Interviewer: What is the target, and where does the binder sit?

Designer: It is tRNA 2-thiouridine synthesizing protein A from Actinomycetes, or possibly one domain of it. The binder, a nanobody, sits on a mostly helical surface. Every structure and outcome here comes from computer prediction, and none from laboratory measurement.

Interviewer: The target sequence is MERLPDGAHLLRGGDLGCARLLVLLRQEAKQLPEGAVVHLETSDPIAPIDLPAWCRITGHGYLGPVEDEGVPRYGVRLSPVAKATDPQFPWRVVG

The starting nanobody, numbered sequentially, is QVQLVESGGGLVQAGGSLRLSCAASGSVSSIMSEGWYRQAPGKERELVAAISNYGPDTYYADSVKGRFTISRDNAKNTVYLQMNSLKPEDTAVYYCAALNFDILETYWGQGTQVTVSS

Backbone model:
């Protein structure tokens, strides 16, 4: 995961759909400090619908659209108190 | 498993209105969002409108803003696309799609034809 000058972390989604991008985020976030800010880069037009929904389900913070370089980026702040989710399905709350 | 059944397509004159319906059945509690896509001949499928099942968020393509409205009837597990002020450019096959977050899959309906005559 790429580190940005302001201290946020960039996850480039390429052609991945939003659900697959969330799976990648869950895996990559294991190496991030608590409270890390991640910018998700994706051209999937559903992202501004699914990302805030995922944040509501899990308890992570949705930061909305952020500055990009031609492909839309959306900010998420990872919460240390977010609800536990399935390792393969990070939007599925367990317990 | 989720099954999506579209209805409401047809032939209409320019300036007219249609309401598309997408009835969902099966494991509907796992649907994160639902949307309408369209594909005209020779063009790529494009997202037209979408609605979140977990919050107030909606999406509209610029080409349909102010003319199309997406809504949901949770009691019927049905999503509607109200299409007003239709133009010949809206002619396409319209597909309902639902993202099922339990299995990382998007379910697609079979499509319903909308034809807008001038």
């Amino acid at each position: 995961m790429e580190r940005l000058p302001d201290g946020a972390h960039l996850l480039r989604g390429g052609d991945l759909g939003c659900a697959r991008l969330l799976v990648l985020l869950r895996q990559e976030a294991k190496q991030l400090p608590e409270g890390a800010v991640v910018h998700l880069e994706t051209s999937d037009p559903i992202a501004p619908i699914d990302l805030p929904a995922w944040c509501r389900i899990t308890g992570h913070g949705y930061l909305g659209p952020v500055e990009d370089e031609g492909v839309p980026r959306y900010g998420v702040r990872l919460s240390p108190v977010a609800k536990a989710t399935d390792p393969q399905f990070p939007w599925r709350v367990v317990g | 498993q989720v099954q999506l059944v579209e209805s409401g397509g047809g032939l209409v004159q320019a300036g007219g209105s249609l309401r598309l319906s997408c009835a969902a059945s099966g494991s509907v509690s796992s649907i994160m969002s639902e949307g309408w896509y369209r594909q005209a001949p020779g063009k790529e499928r494009e997202l037209v409108a979408a609605i979140s099942n977990y919050g107030p968020d909606t999406y509209y393509a610029d080409s349909v803003k102010g003319r199309f409205t997406i809504s949901r009837d949770n009691a019927k597990n049905t999503v509607y696309l109200q299409m007003n002020s239709l133009k010949p450019e809206d002619t396409a096959v319209y597909y309902c799609a639902a993202l099922n977050f339990d299995i990382l899959e998007t379910y697609w309906g079979q499509g319903t034809q909308v034809t807008v005559s001038s």

What holds them together?

Designer: In CDR1, Ser33 hydrogen-bonds to target Asp50. In CDR2, Asp57 forms a salt bridge with target Arg56, while CDR3 reaches target Ala19, Arg20, Trp91 and Arg92. Each trial is compared with the best design so far, the parent.

Interviewer: What do isoleucine 51 to valine and threonine 58 to valine do?

Designer: They are predicted to be strongly beneficial, giving a new parent. Both CDR2 positions only graze target Ile49, before and after. Elsewhere, binder Met32 trades target Trp91 for Ile57, and binder Leu99 gains target Asp50. The effect may be indirect, and neither edit can be credited alone.

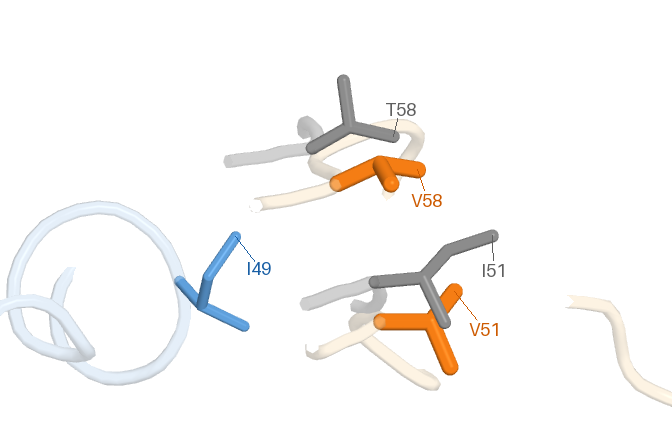
Isoleucine 51 and threonine 58 to valine near target Ile49, with old side chains gray, new ones orange and target residues blue. Throughout, dashed lines are the polar contacts of just the one model drawn; the text follows the consensus of the predictions, so the two can differ.

Interviewer: And leucine 104 to isoleucine, in CDR3?

Designer: That is expected to reduce affinity. Leucine lies against target Leu22, Val23 and Arg26, with a backbone hydrogen bond to Arg20. Isoleucine loses that bond, Leu22 and Arg26, moving toward Ala19 and Trp91. Branching nearer the backbone probably suits this helix less well.

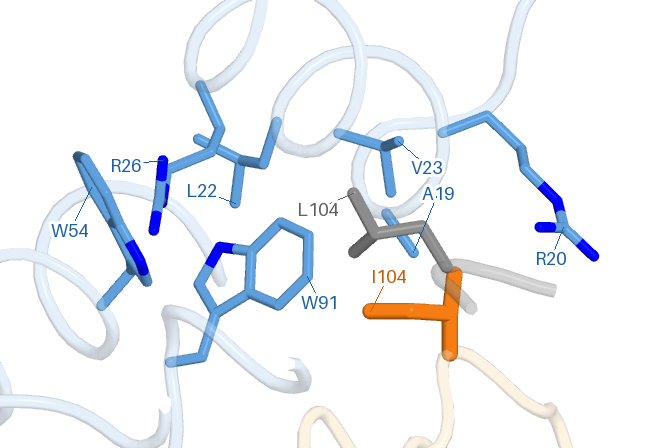
Leucine 104 to isoleucine, with target Ala19, Leu22, Val23 and Arg26.

Interviewer: Tyrosine 59 to lysine with leucine 104 to phenylalanine?

Designer: This is a much poorer predicted binder. In CDR2, lysine replaces ring packing against target Pro45 with a hydrogen bond to its backbone. Phenylalanine loses target Leu22 and Arg26, and the nanobody sits differently. Either edit could be responsible.

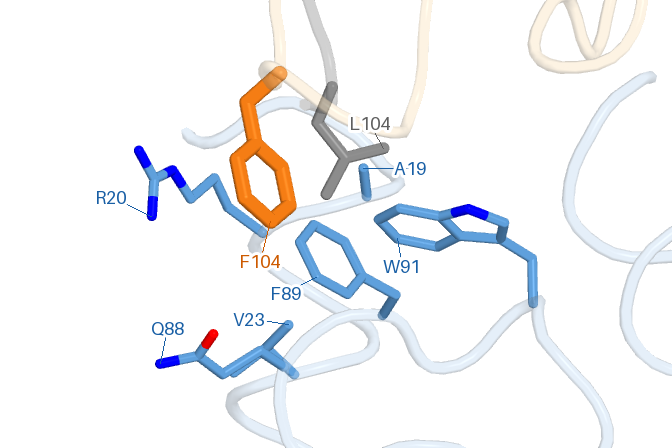
Leucine 104 to phenylalanine by target Val23 and Trp91, with the old binder overlaid on the new pose.

Interviewer: What about isoleucine 103 to threonine?

Designer: It is expected to hurt badly. This CDR3 isoleucine only brushes target Arg20 and Val23, and threonine brushes Phe89 instead. Such faint contacts don't explain the loss.

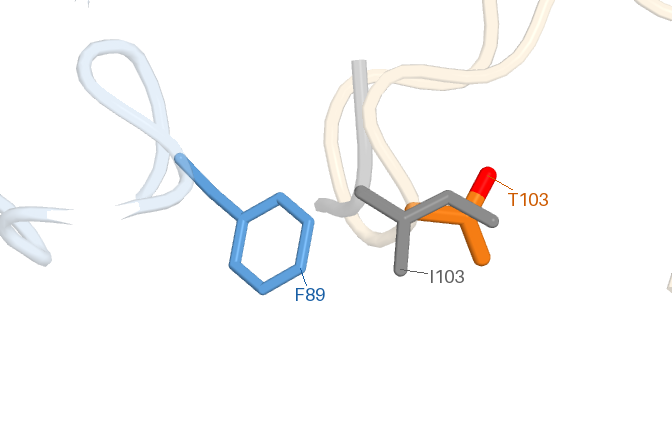
Isoleucine 103 to threonine near target Phe89, with the old binder overlaid on the new pose.

Interviewer: Methionine 32 to asparagine with tyrosine 59 to phenylalanine?

Designer: The pair is predicted to be highly deleterious, and the variant cannot be placed reliably. The parent's methionine nestles among target Asp50, Ala53, Trp54 and Ile57, a largely nonpolar patch that short, polar asparagine may suit poorly. However, losing the tyrosine hydroxyl near target Pro45 and Ile49 could also matter.

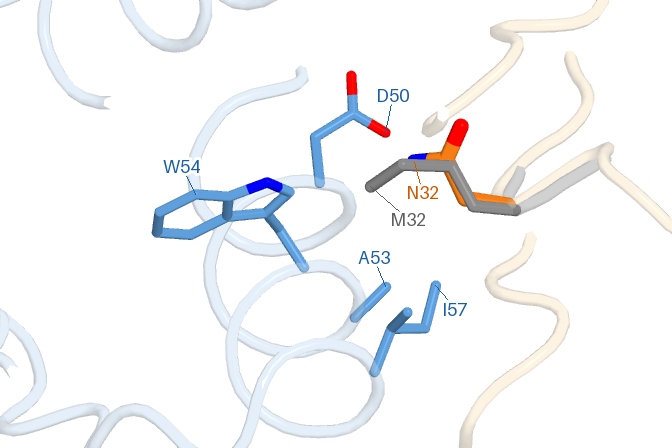
Methionine 32 to asparagine, laid onto the parent's pose by target Asp50, Ala53, Trp54 and Ile57.

Interviewer: How does serine 33 to asparagine fare?

Designer: It is expected to be a far weaker binder. Asparagine keeps the hydrogen bond to target Asp50 and adds contact with Ile46, but neighbouring binder Met32 loses target Asp50 and Ala53. The extra bulk seems to disturb CDR1.

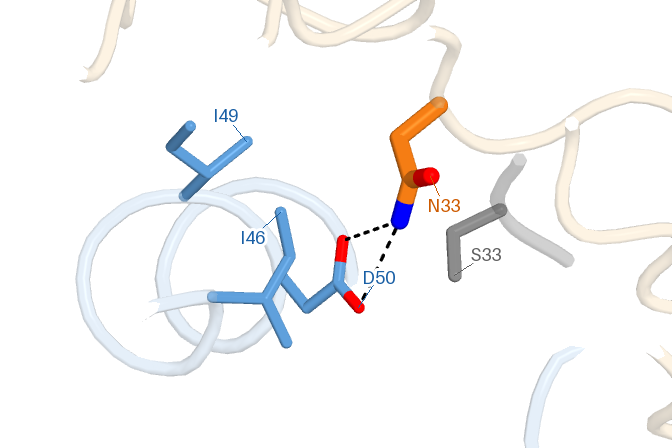
Serine 33 to asparagine, with target Ile46, Ile49 and Asp50.

Interviewer: Leucine 99 to tyrosine with leucine 104 to phenylalanine?

Designer: Together these CDR3 edits are expected to reduce affinity sharply. Tyrosine keeps target Ala19 but loses Asp50, and phenylalanine again gives up Leu22 and Arg26. Rings may fit worse than leucines here, though neither edit is isolated.

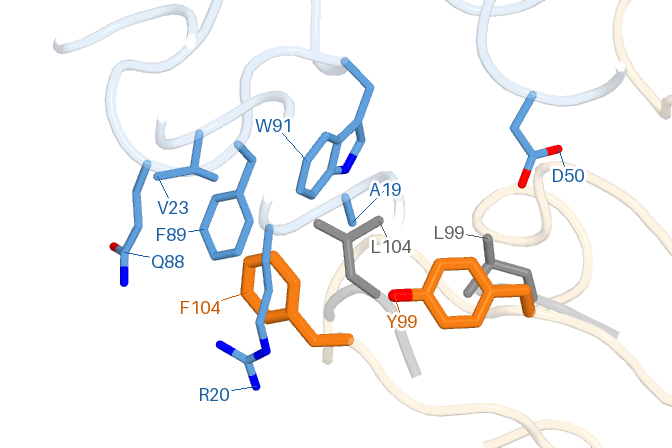
Leucine 99 to tyrosine and leucine 104 to phenylalanine by target Ala19, Val23 and Asp50, with the old binder overlaid on the new pose.

Interviewer: Tyrosine 54 to glutamine with aspartate 57 to glutamate?

Designer: This CDR2 pair is expected to enhance affinity and becomes the parent. Glutamine preserves the contacts with target Ala53 and Ile57 and the backbone hydrogen bond to Arg56, so the ring appears dispensable. Glutamate keeps the Arg56 salt bridge and, being one carbon longer, also reaches Pro52. That may help, but the credit cannot be divided.

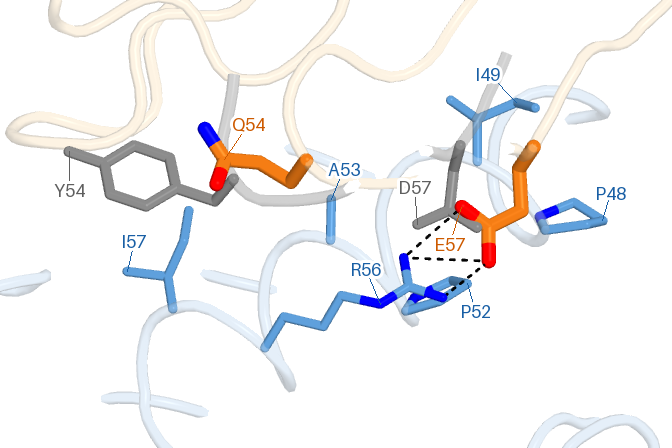
Tyrosine 54 to glutamine and aspartate 57 to glutamate, with target Pro52, Ala53, Arg56 and Ile57.

Interviewer: Valine 58 to glutamine with glutamate 105 to aspartate?

Designer: They are predicted to be neutral, so the parent stays. Position 58 still skims target Ile49, and position 105, in CDR3, skims Arg20. Both are peripheral, which may explain the tolerance.

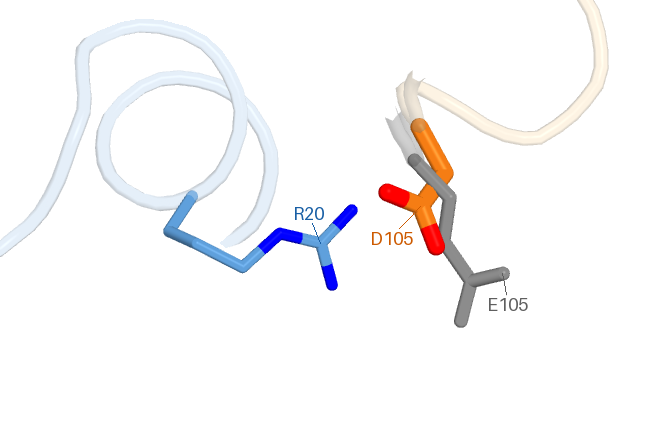
Glutamate 105 to aspartate near target Arg20.

Interviewer: And serine 52 to histidine, in CDR2?

Designer: That makes a far poorer predicted binder. Serine lightly touches target Ile49 and Ala53, whereas histidine presses against both. The nanobody moves, and its Met32 loses target Ala53, Trp54 and Ile57. The ring probably lacks room.

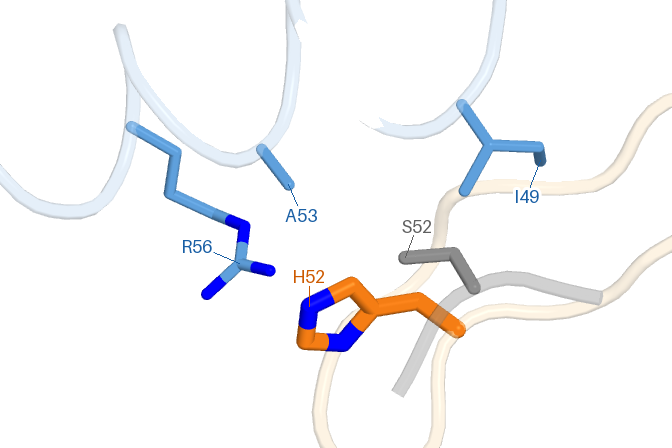
Serine 52 to histidine, with target Ile49, Ala53 and Arg56.

Interviewer: Alanine 50 to leucine with valine 51 to methionine?

Designer: These CDR2 edits are expected to hurt greatly. Leucine keeps alanine's contact with target Ile46 and adds Ile49, while position 51 remains marginal. The binder's framework Leu47 loses target Ile46, so crowding is plausible, from either edit.

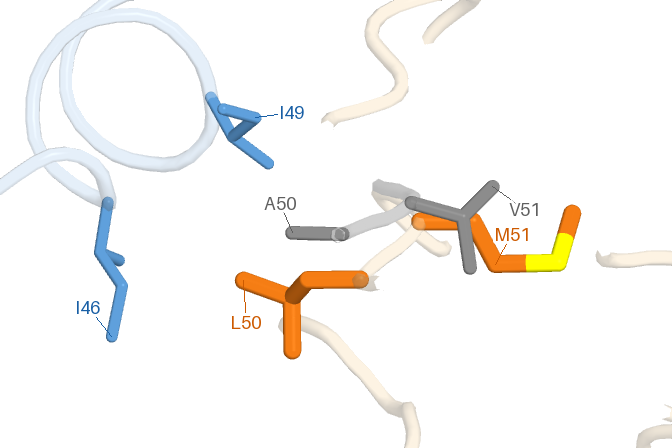
Alanine 50 to leucine and valine 51 to methionine, with target Ile46 and Ile49.

Interviewer: Leucine 104 to proline?

Designer: A weaker binder is expected. Proline keeps target Val23 but loses Leu22. Every replacement tried here loses Leu22, suggesting that leucine's shape matters.

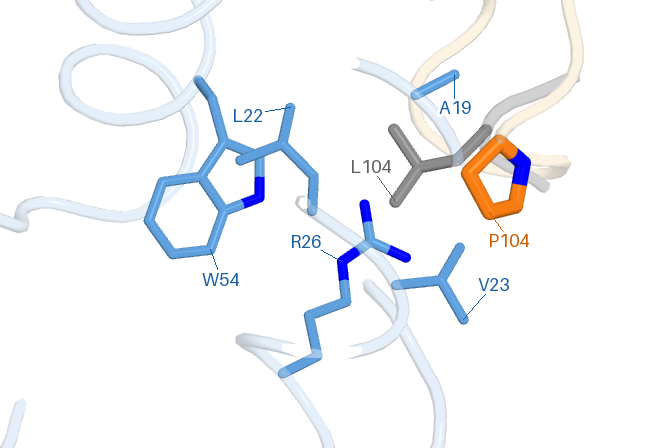
Leucine 104 to proline, with target Leu22 and Val23.

Interviewer: Threonine 106 to arginine, in CDR3?

Designer: It is predicted to be beneficial and is carried forward. Threonine has no consistent target contact. Arginine's long side chain lies against target Ile46 and forms a salt bridge with Asp50, which probably explains the gain. Binder Phe101 also swaps target Trp91 for Trp54 and Thr58, but it does so in the neutral trial too.

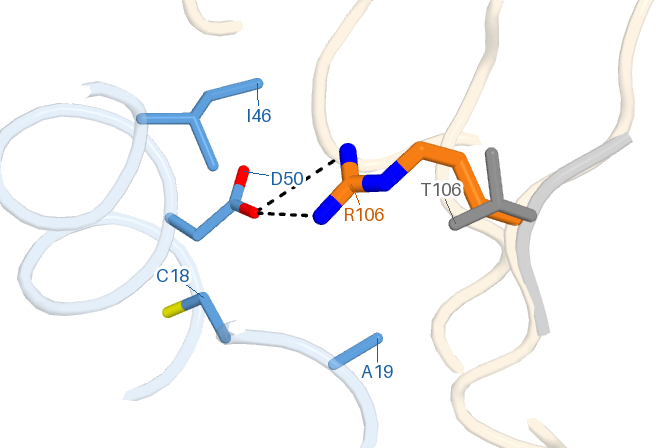
Threonine 106 to arginine, with target Ile46 and Asp50.

Interviewer: Serine 33 to glutamine with isoleucine 103 to leucine?

Designer: The expected affinity falls steeply. Glutamine holds target Asp50 and adds Ile46, but binder Met32 loses target Trp54, and binder Leu99 loses target Asp50. Leu103 merely grazes target Phe89. This echoes the asparagine result at 33, although position 103 is sensitive too.

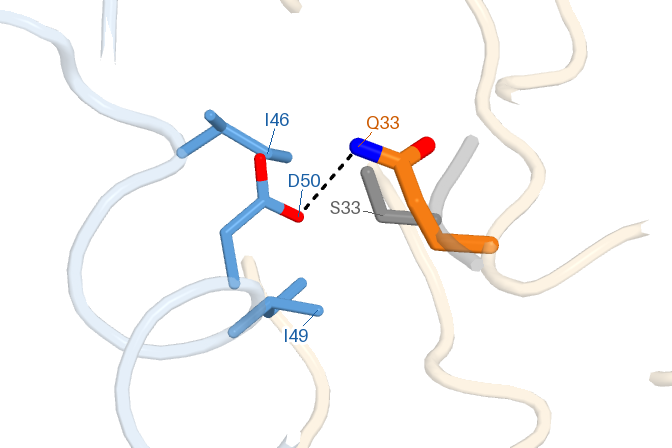
Serine 33 to glutamine, with target Ile46, Ile49 and Asp50.

Interviewer: Serine 33 to tyrosine with glutamate 57 to asparagine?

Designer: They are predicted to be severely deleterious, leaving no trustworthy binding position. Tyrosine may overfill the space beside target Asp50, and uncharged asparagine cannot form the salt bridge with target Arg56. Either could be the cause.

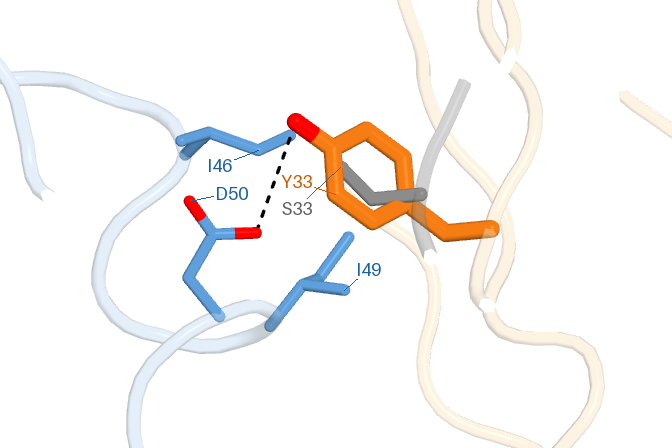
Serine 33 to tyrosine, with target Ile46, Ile49 and Asp50.

Interviewer: Serine 52 to glycine with leucine 99 to proline?

Designer: This is expected to be a much weaker binder. Glycine loses serine's faint contacts with target Ala53 and Arg56, proline hardly reaches Asp50, and the nanobody resettles. Both edits alter backbone flexibility and might reshape their loops.

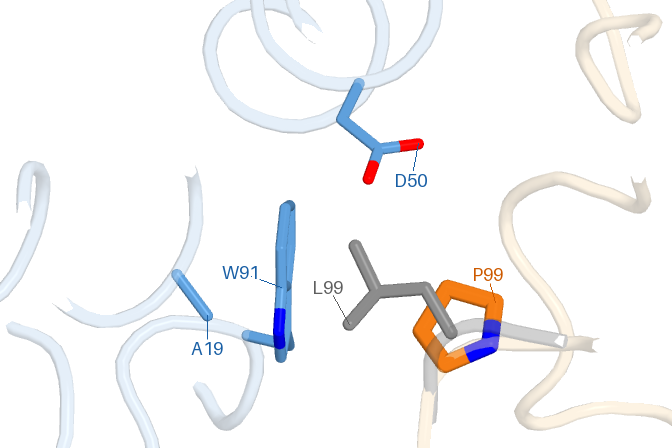
Leucine 99 to proline, with target Ala19, Asp50 and Trp91.

Interviewer: Which design is best overall?

Designer: The one carrying Val51, Gln54, Glu57, Val58 and Arg106. It is a far better predicted binder than the start, with a confidently modelled interface.

Its sequence is QVQLVESGGGLVQAGGSLRLSCAASGSVSSIMSEGWYRQAPGKERELVAAVSNQGPEVYYADSVKGRFTISRDNAKNTVYLQMNSLKPEDTAVYYCAALNFDILERYWGQGTQVTVSS

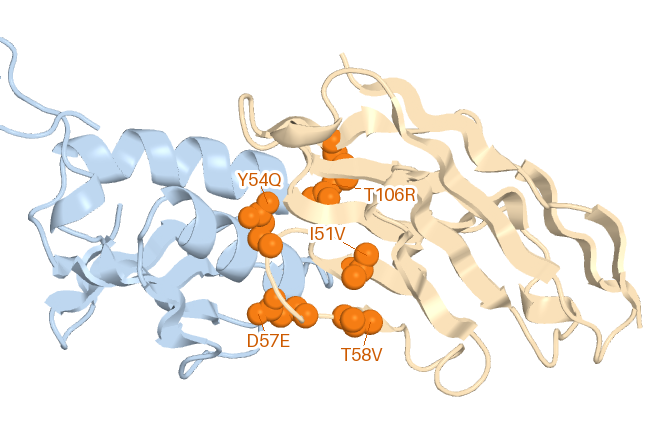
The final complex, with the target pale blue, the binder pale orange and side chains that differ from the start as orange spheres.

Interviewer: What does this target want from a binder?

Designer: The predictions favor complementary charges: binder Glu57 for target Arg56, and binder Arg106 for target Asp50, which also accepts a hydrogen bond from the small Ser33.

Around these, they favor nonpolar packing. Binder Met32 and Phe101 cover the helix bearing target Trp54, and binder Leu104 fits target Leu22 and Val23. Binder Leu47, Ala50 and Tyr59 meet target Pro45, Ile46 and Ile49 between them.

They argue against enlarging binder Ser33 or Ser52, replacing Leu104, or putting threonine at 103, and, less certainly, against altering Met32, Ala50 or Leu99. An added contact tends to disappoint when it costs neighbouring residues theirs.